User: What chemical problem does this site on the Solanaceae DUF952 domain-containing protein pose for a 71-residue minibinder?

Target: MTEREGADVSEELVYRISTMEEWELMQKTGSTFGGDLDRTTGFIHLSKLDQVQPTLLNFFLNVKDDLYLLQIDAKKLGNGLVYEAVGDTNVFPHFYGPSWSFSPLPLDTVIKGEKLVVSDGKFVCSMLS

Starting binder: MSDEEKIEAILEYLIKVYIELRKKGVSAEEARFRVKNMMMEYLKENGIEVNQYQFGYLLVYVLEEAEKAMQ

Folding the sequences together gives this model.
């Protein structure tokens, strides 16, 4: 409670939109450094549940690789989980290491990963209904 | 001024800020973090809505252009 931005941010779960390659490598190595965007910006990009579908539609429709939605236990991210505003109304979860360093997202924070499929112009898995 | 013009202006400014910080001995990690926060504040103050991926690509642009200019 006390370590999250905004008094009303009560998410027990956060989500990672991942390629199959990232997810497979993460399972083999125990963590992910994310993609080029994450590594260059210095934090792992995550999403609240209600941010997942809009993000997929705006940025992932043309991705040819299979995509997975990773459900992550926010408590296990601890103080590394920070909610940051990127614009007027949008607050997004980001994962940092100690002292705002770049740290990989640990596999043991992932509850499950499910393949996303496109159906009728939107992404579907059991987590998105 | 359009949102696009405002974005172009802040990117040019933040490139200079990053370079100045690095010249003063601020680490790349700290300079990146400060520039990120400045960009976040600017977008909020100007009511410019972006997704975190759009924001990420804008930040990458600032960082890459600043590093090029320092080479």
């Amino acid at each position: 409670m006390t370590e999250r931005e905004g008094a009303d941010v009560s998410e027990e779960l956060v989500y990672r939109i991942s390629t199959m390659e990232e997810w497979e490598l993460m399972q083999k190595t125990g963590s992910t450094f994310g993609g080029d965007l994450d590594r260059t910006t210095g934090f792992i990009h995550l999403s609240k549940l209600d941010q997942v579908q809009p993000t997929l539609l705006n940025f992932f429709l043309n991705v040819k690789d299979d995509l997975y939605l990773l459900q992550i236990d926010a408590k296990k991210l601890g103080n590394g989980l920070v909610y940051e505003a990127v614009g007027d109304t949008n607050v997004f979860p980001h994962f940092y290491g100690p002292s705002w360093s770049f740290s990989p997202l640990p596999l043991d924070t992932v509850i499950k990963g499910e393949k996303l499929v496109v159906s009728d112009g939107k992404f579907v898995c059991s987590m998105l209904s | 001024m359009s949102d696009e013009e405002k974005i172009e202006a802040i990117l040019e400014y933040l490139i200079k800020v990053y370079i100045e910080l690095r010249k003063k001995g601020v680490s790349a990690e700290e300079a990146r973090f400060r520039v990120k926060n400045m960009m976040m504040e600017y977008l909020k103050e100007n009511g410019i809505e972006v997704n975190q991926y759009q924001f990420g690509y804008l930040l990458v642009y600032v960082l890459e252009e600043a590093e090029k200019a320092m080479q």

Expert: The site mixes aromatic side chains, threonines, acidic groups and loop backbone, so a binder must cover greasy patches while satisfying the polar groups beside them. This one uses its second and third helices and the connecting loop. All structures, gains, losses and ties described here are computational estimates, not measurements.

User: The first trial pairs p.Glu29Lys with p.Phe55Gly. Binder Glu29, in helix 2, grazes target Ser101 and Phe102; Phe55, in helix 3, rests on target Val86. Harmful or helpful?

Expert: Very harmful, by prediction. No reliable bound arrangement emerges. Glycine removes a ring and may destabilize the helix, but the charge reversal could also contribute.

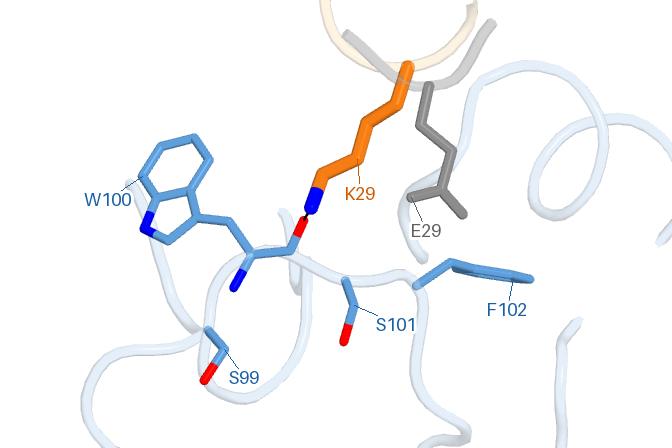
Position 29 in p.Glu29Lys near target Trp100, Ser101 and Phe102, with the old side chain gray, the new one orange and the target blue. Each close-up shows one of several predicted models, with close polar atoms joined by dashes; the text goes by what most predictions agree on, which may be fewer bonds.

User: Binder Leu59, in helix 3, lies against target Thr41. What does p.Leu59Ile do to predicted affinity?

Expert: Reduces it. Isoleucine still meets Thr41, so the contacts offer no explanation; branching next to the backbone may suit the helix less well.

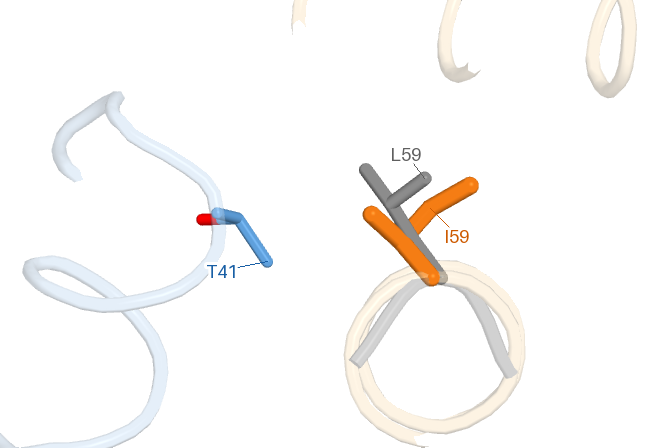
The p.Leu59Ile mutation beside target Thr41.

User: Glu49, in the binder's loop, lies against target Asp88 and Thr89, hydrogen-bonding to their backbone and the threonine side chain. Is p.Glu49Leu predicted to bind better?

Expert: No, worse. Leucine touches Asp88 but cannot make those bonds, probably the main cost. Binder Arg32 also leaves target Thr41, and new contacts from binder Glu29 and Lys36 do not compensate.

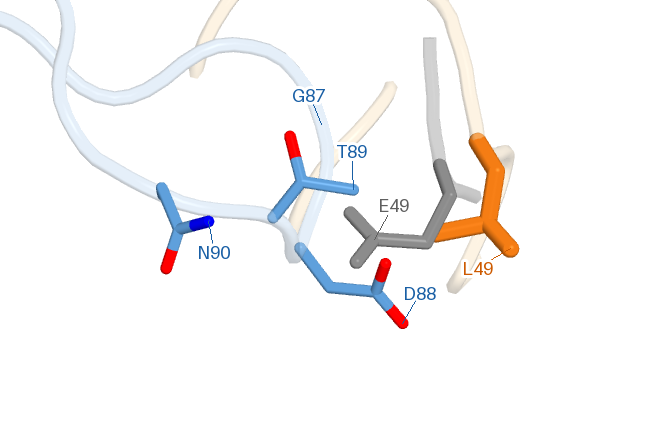
The p.Glu49Leu mutation beside target Gly87 through Asn90.

User: Classify p.Glu49Tyr with p.Phe55Arg, replacing that loop glutamate and the ring on target Val86: enhancing, neutral or detrimental?

Expert: Detrimental, in the prediction. Arginine keeps contact with Val86, but tyrosine only brushes it and loses the loop hydrogen bonds. Either those missing bonds or a charge beside a greasy valine could be responsible.

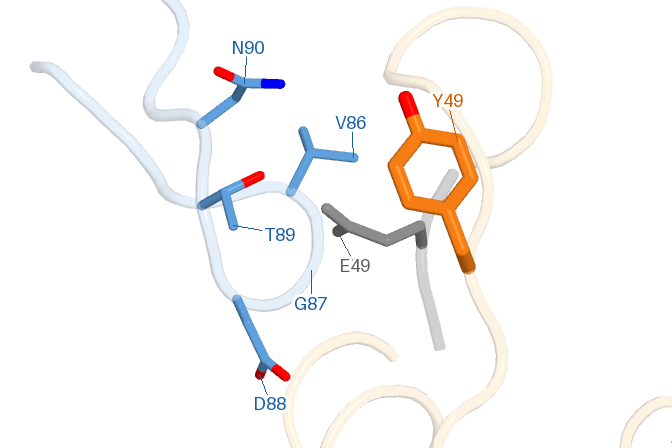
The p.Glu49Tyr mutation beside target Val86 through Asn90.

User: Binder Leu63, in helix 3, sits on target Thr40. Would p.Leu63Phe, with p.Glu49Gln at the contact with target Asp88 and Thr89, tighten or loosen the modelled grip?

Expert: Loosen it greatly. Glutamine bonds to Asp88 but loses Thr89, phenylalanine only skims target Thr40 and Thr41, and binder Arg32 leaves target Thr41 and Gly42. Both patches seem to suffer, so neither mutation takes sole blame.

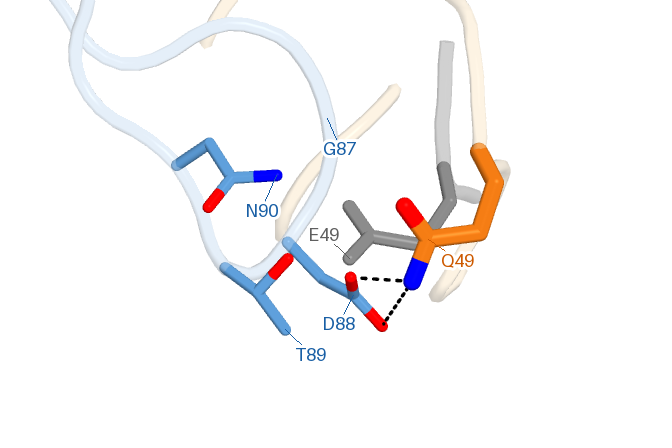
The p.Glu49Gln mutation beside target Gly87 through Asn90.

User: Binder Gln54, in helix 3, leans on target Phe59. True or false: with p.Gln54Thr, predicted binding falls below that of the incumbent, our best design so far.

Expert: False; it is predicted to bind better, and becomes the incumbent. Threonine hardly reaches Phe59, so added contact is not the reason. Perhaps a shorter side chain loses less freedom on binding.

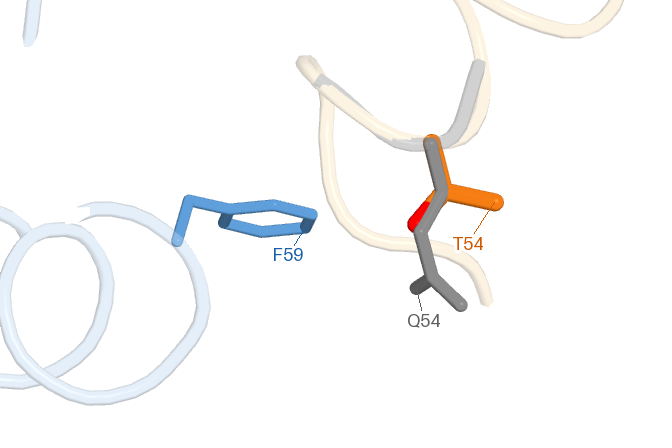
The p.Gln54Thr mutation beside target Phe59.

User: Is p.Phe55His, changing the ring on target Val86, harmful or helpful?

Expert: Harmful, the prediction suggests. Histidine still meets Val86, but binder Arg32 slips off target Thr41, and binder Glu49 loses packing against target Asp88. A smaller, more polar ring probably covers valine less well.

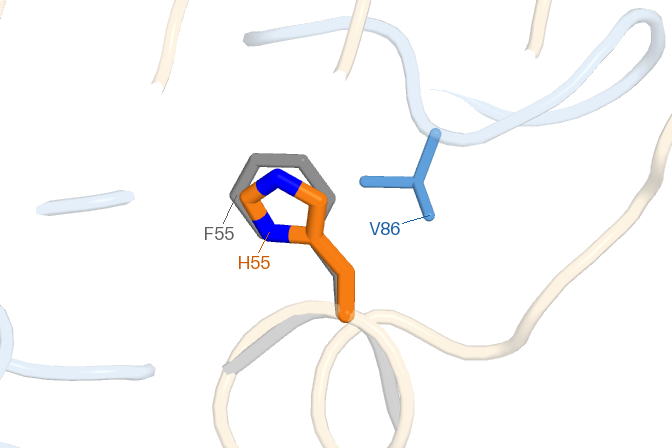
The p.Phe55His mutation beside target Val86.

User: Binder Phe33, in helix 2, contacts target Tyr96 and Trp100; Gly56, in helix 3, lightly touches target Leu37, Thr41 and His45. What do p.Phe33Tyr and p.Gly56Ile together do to predicted affinity?

Expert: Reduce it. Tyrosine keeps both aromatic partners and isoleucine presses on Leu37 and His45, yet binder Arg32 and Glu49 lose contacts. The added bulk may wedge the surfaces apart, though the hydroxyl's effect is not separated out.

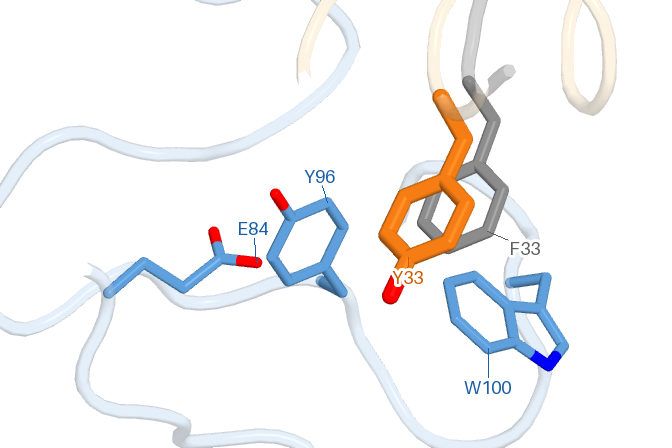
The p.Phe33Tyr mutation beside target Glu84, Tyr96 and Trp100.

User: Binder Met40, in helix 2, covers target Glu84 and Ala85. Is p.Met40Tyr, with p.Phe33Ile replacing the ring on target Tyr96 and Trp100, predicted to bind better?

Expert: No, far worse. The new tyrosine adds target Val86, which binder Val50 also meets more closely, but isoleucine retains only Trp100. Lost aromatic packing or excess bulk at position 40 could explain it.

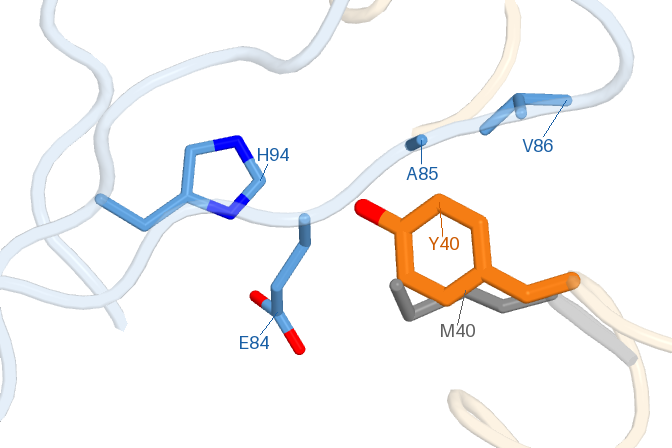
The p.Met40Tyr mutation beside target Glu84, Ala85, Val86 and His94.

User: Binder Arg32, in helix 2, lies across target Thr41 and Gly42. Is p.Arg32Lys enhancing, neutral or detrimental?

Expert: Detrimental, as computed. Lysine keeps Thr41 and bonds to target Thr40's backbone, but loses Gly42. With the charge unchanged, arginine's broad, flat tip seems to matter.

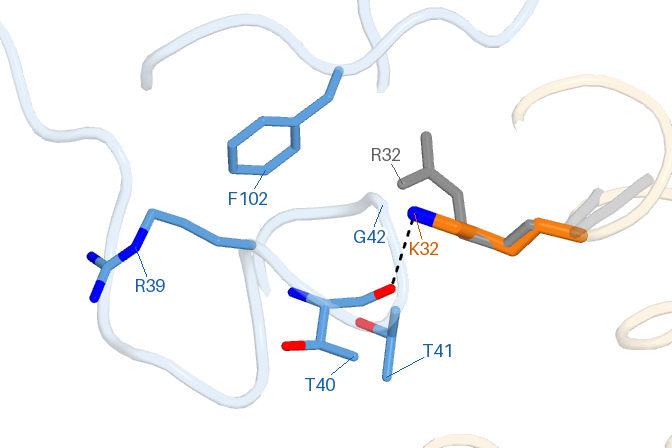
The p.Arg32Lys mutation beside target Arg39 through Gly42 and Phe102.

User: Binder Met40 rests on target Glu84 and Ala85, while loop residue Val50 now just brushes target Val86 and Asn90. Would p.Met40Leu with p.Val50Leu tighten or loosen the modelled grip?

Expert: Tighten it greatly, and both join p.Gln54Thr in the incumbent. Leu40 keeps Glu84 and trades Ala85 for Val86; Leu50 lightly touches Val86, Asn90 and target Phe92. The leucines may enclose Val86 better, but their contributions cannot be separated.

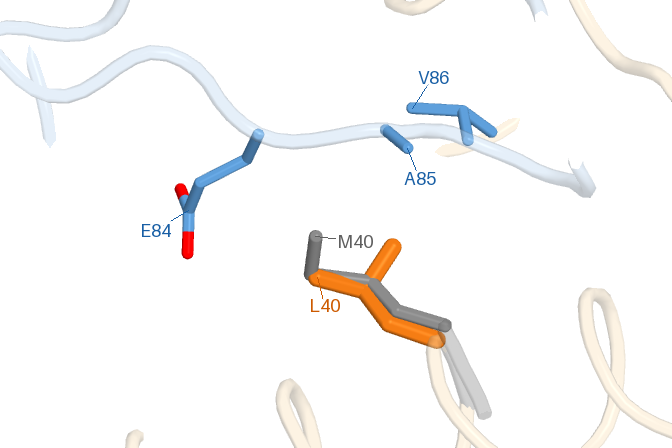
The p.Met40Leu mutation beside target Glu84, Ala85 and Val86.

User: Binder Gln52, in helix 3, contacts target His45 and Phe92 and hydrogen-bonds to target His94 and Leu46's backbone. True or false: p.Gln52Tyr, with p.Leu50Val undoing the leucine near target Val86, lowers predicted binding.

Expert: True, by a wide margin. Valine keeps the same light contacts. Tyrosine keeps Phe92 but turns toward target Gln51, Pro54 and Thr55, abandoning the hydrogen bonds. It may be too large for that polar recess, though the reversion could also cost.

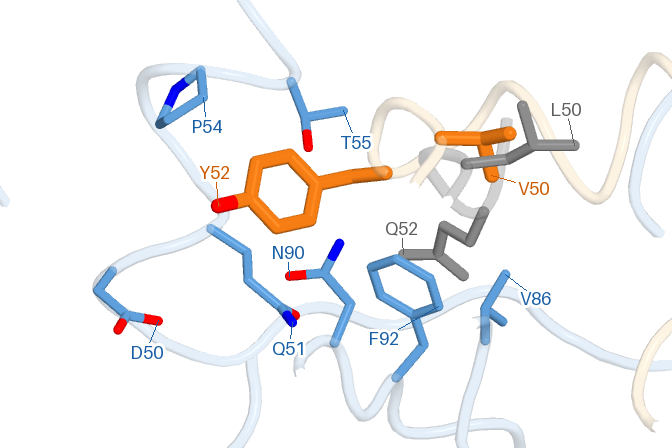
The p.Gln52Tyr and p.Leu50Val mutations among target Gln51, Pro54, Thr55, Val86, Asn90 and Phe92.

User: Is p.Leu63Thr, changing the leucine on target Thr40, harmful or helpful?

Expert: Predicted to be very harmful. Threonine scarcely reaches Thr40, while binder Arg32 loses target Gly42 and binder Leu40 loses target Glu84. Leucine's nonpolar reach probably helps seat the whole binder.

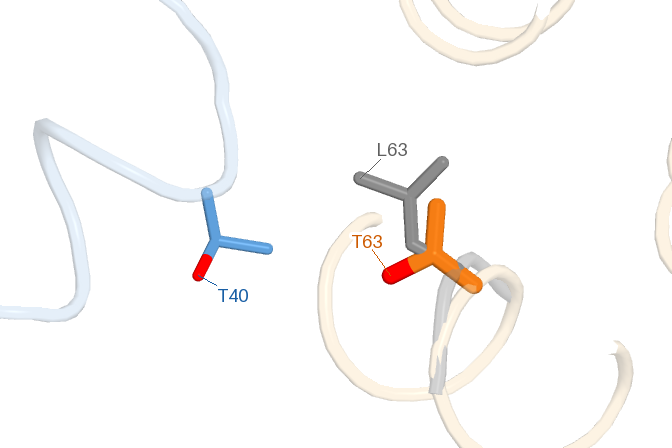
The p.Leu63Thr mutation beside target Thr40.

User: Binder Glu49 now bonds along target Asp88 to Asn90, close to the aspartate's like charge, and Phe55 still covers target Val86. What does p.Glu49Met with p.Phe55Tyr do to predicted affinity?

Expert: Reduces it sharply, leaving no trustworthy complex to inspect. Methionine would remove the repulsion but also the side-chain hydrogen bonds, and tyrosine adds a hydroxyl near a greasy patch. Either could be responsible.

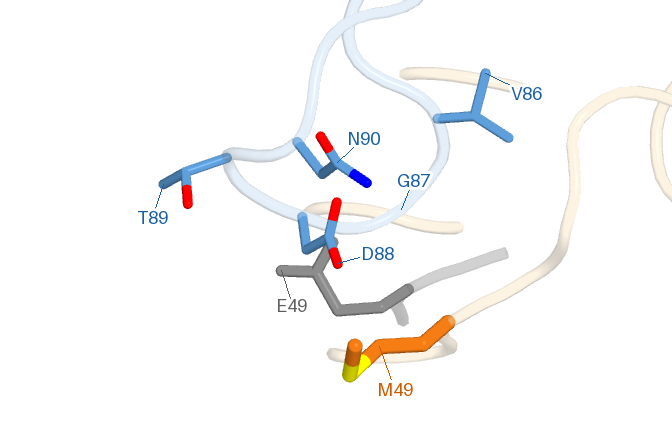
Position 49 in p.Glu49Met, shown with target Val86 through Asn90.

User: Asn51, in the binder's loop, touches target Phe59. Is p.Asn51Tyr predicted to bind better?

Expert: No, about the same, so the incumbent stays. Tyrosine keeps Phe59 and adds packing and a hydrogen bond with target Asn58. The cost of immobilizing a larger side chain may offset these.

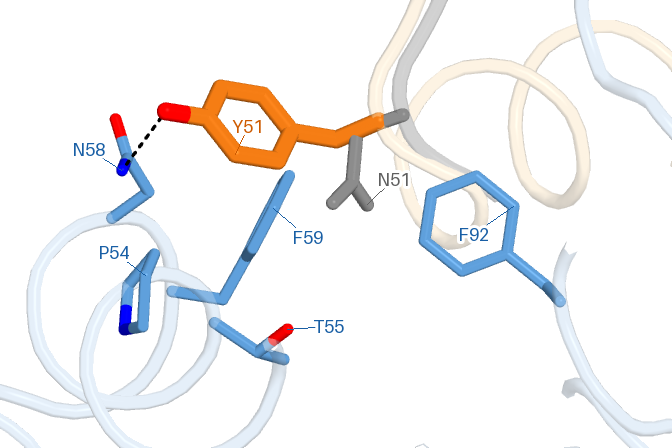
The p.Asn51Tyr mutation beside target Thr55, Asn58, Phe59 and Phe92.

User: Classify p.Glu49Asn with p.Gln52Ser: enhancing, neutral or detrimental? These replace the glutamate along target Gly87 to Asn90 and the glutamine meeting target His45, Leu46, Phe92 and His94.

Expert: Enhancing, by prediction, and both enter the incumbent. Asparagine bonds to the backbone and side chains of Asp88 and Thr89 without charge repulsion. Serine keeps Phe92 and the His94 bond, while binder Tyr53 reaches His45. Binder Lys44 also gains target Gly87, and binder Arg32 bonds to target Thr40's backbone. Shorter polar groups may allow closer seating, though the credit belongs to the pair.

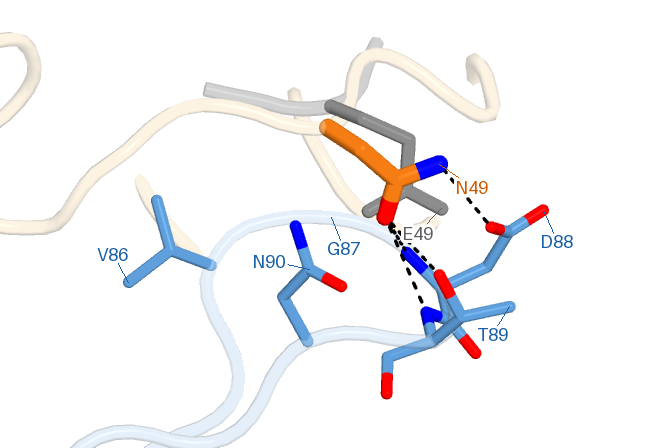
The p.Glu49Asn mutation beside target Val86 through Asn90.

User: Gly47, in the binder's loop, grazes target Asp88, and Asn49 bonds to target Asp88 and Thr89. Would p.Gly47Asn with p.Asn49Gln tighten or loosen the modelled grip?

Expert: Loosen it. Asn47 still only grazes Asp88. Glutamine keeps the bond to Asp88's backbone but loses the others, and binder Lys44 leaves target Gly87. The longer amide probably fits less well, although replacing glycine may also strain the loop.

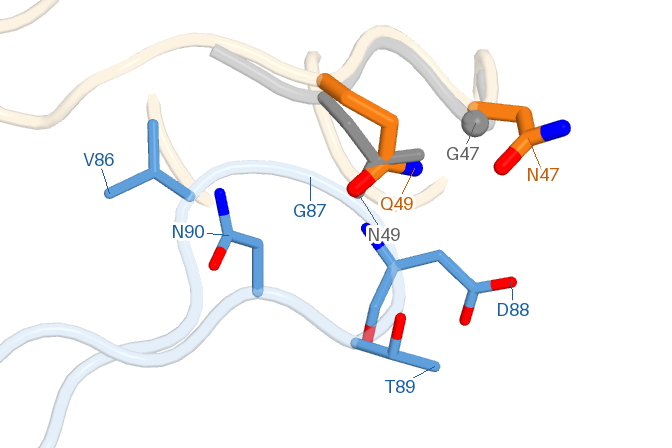
The p.Asn49Gln and p.Gly47Asn mutations beside target Val86 through Asn90.

User: Which design comes out best?

Expert: The one carrying p.Met40Leu, p.Glu49Asn, p.Val50Leu, p.Gln52Ser and p.Gln54Thr. It is predicted to bind far better than the start, with a confidently modelled interface.

Final binder: MSDEEKIEAILEYLIKVYIELRKKGVSAEEARFRVKNMMLEYLKENGINLNSYTFGYLLVYVLEEAEKAMQ

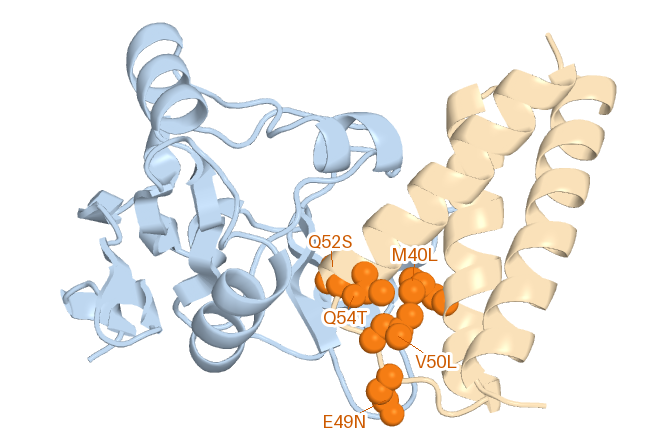
The final complex, with the target pale blue, the binder pale orange and side chains that differ from the start as orange spheres.

User: What does this target want from a binder?

Expert: The predictions favor nonpolar cover around target Val86, from binder Leu40 and Phe55, with Leu50 alongside bonding backbone to backbone. At target Thr40 to Gly42, they favor binder leucines at 59 and 63 and arginine at 32. They also favor short, neutral polar groups: binder Asn49 for target Asp88 and Thr89 and Ser52 for target His94, tested together, plus Thr54 near target Phe59.

Binder Phe33 rests on target Trp100, Lys36 forms a salt bridge with target Glu84, and Tyr53 and Tyr57 cover target Leu37 and Phe59, though no trial isolates their value. Position 51 accepts asparagine or tyrosine.

The predictions argue against losing the hydrogen bonds at 49, a more polar ring at 55, isoleucine at 59 and threonine at 63. Extra bulk at 40, 52 or 56 is suspect, but appears only in paired mutations.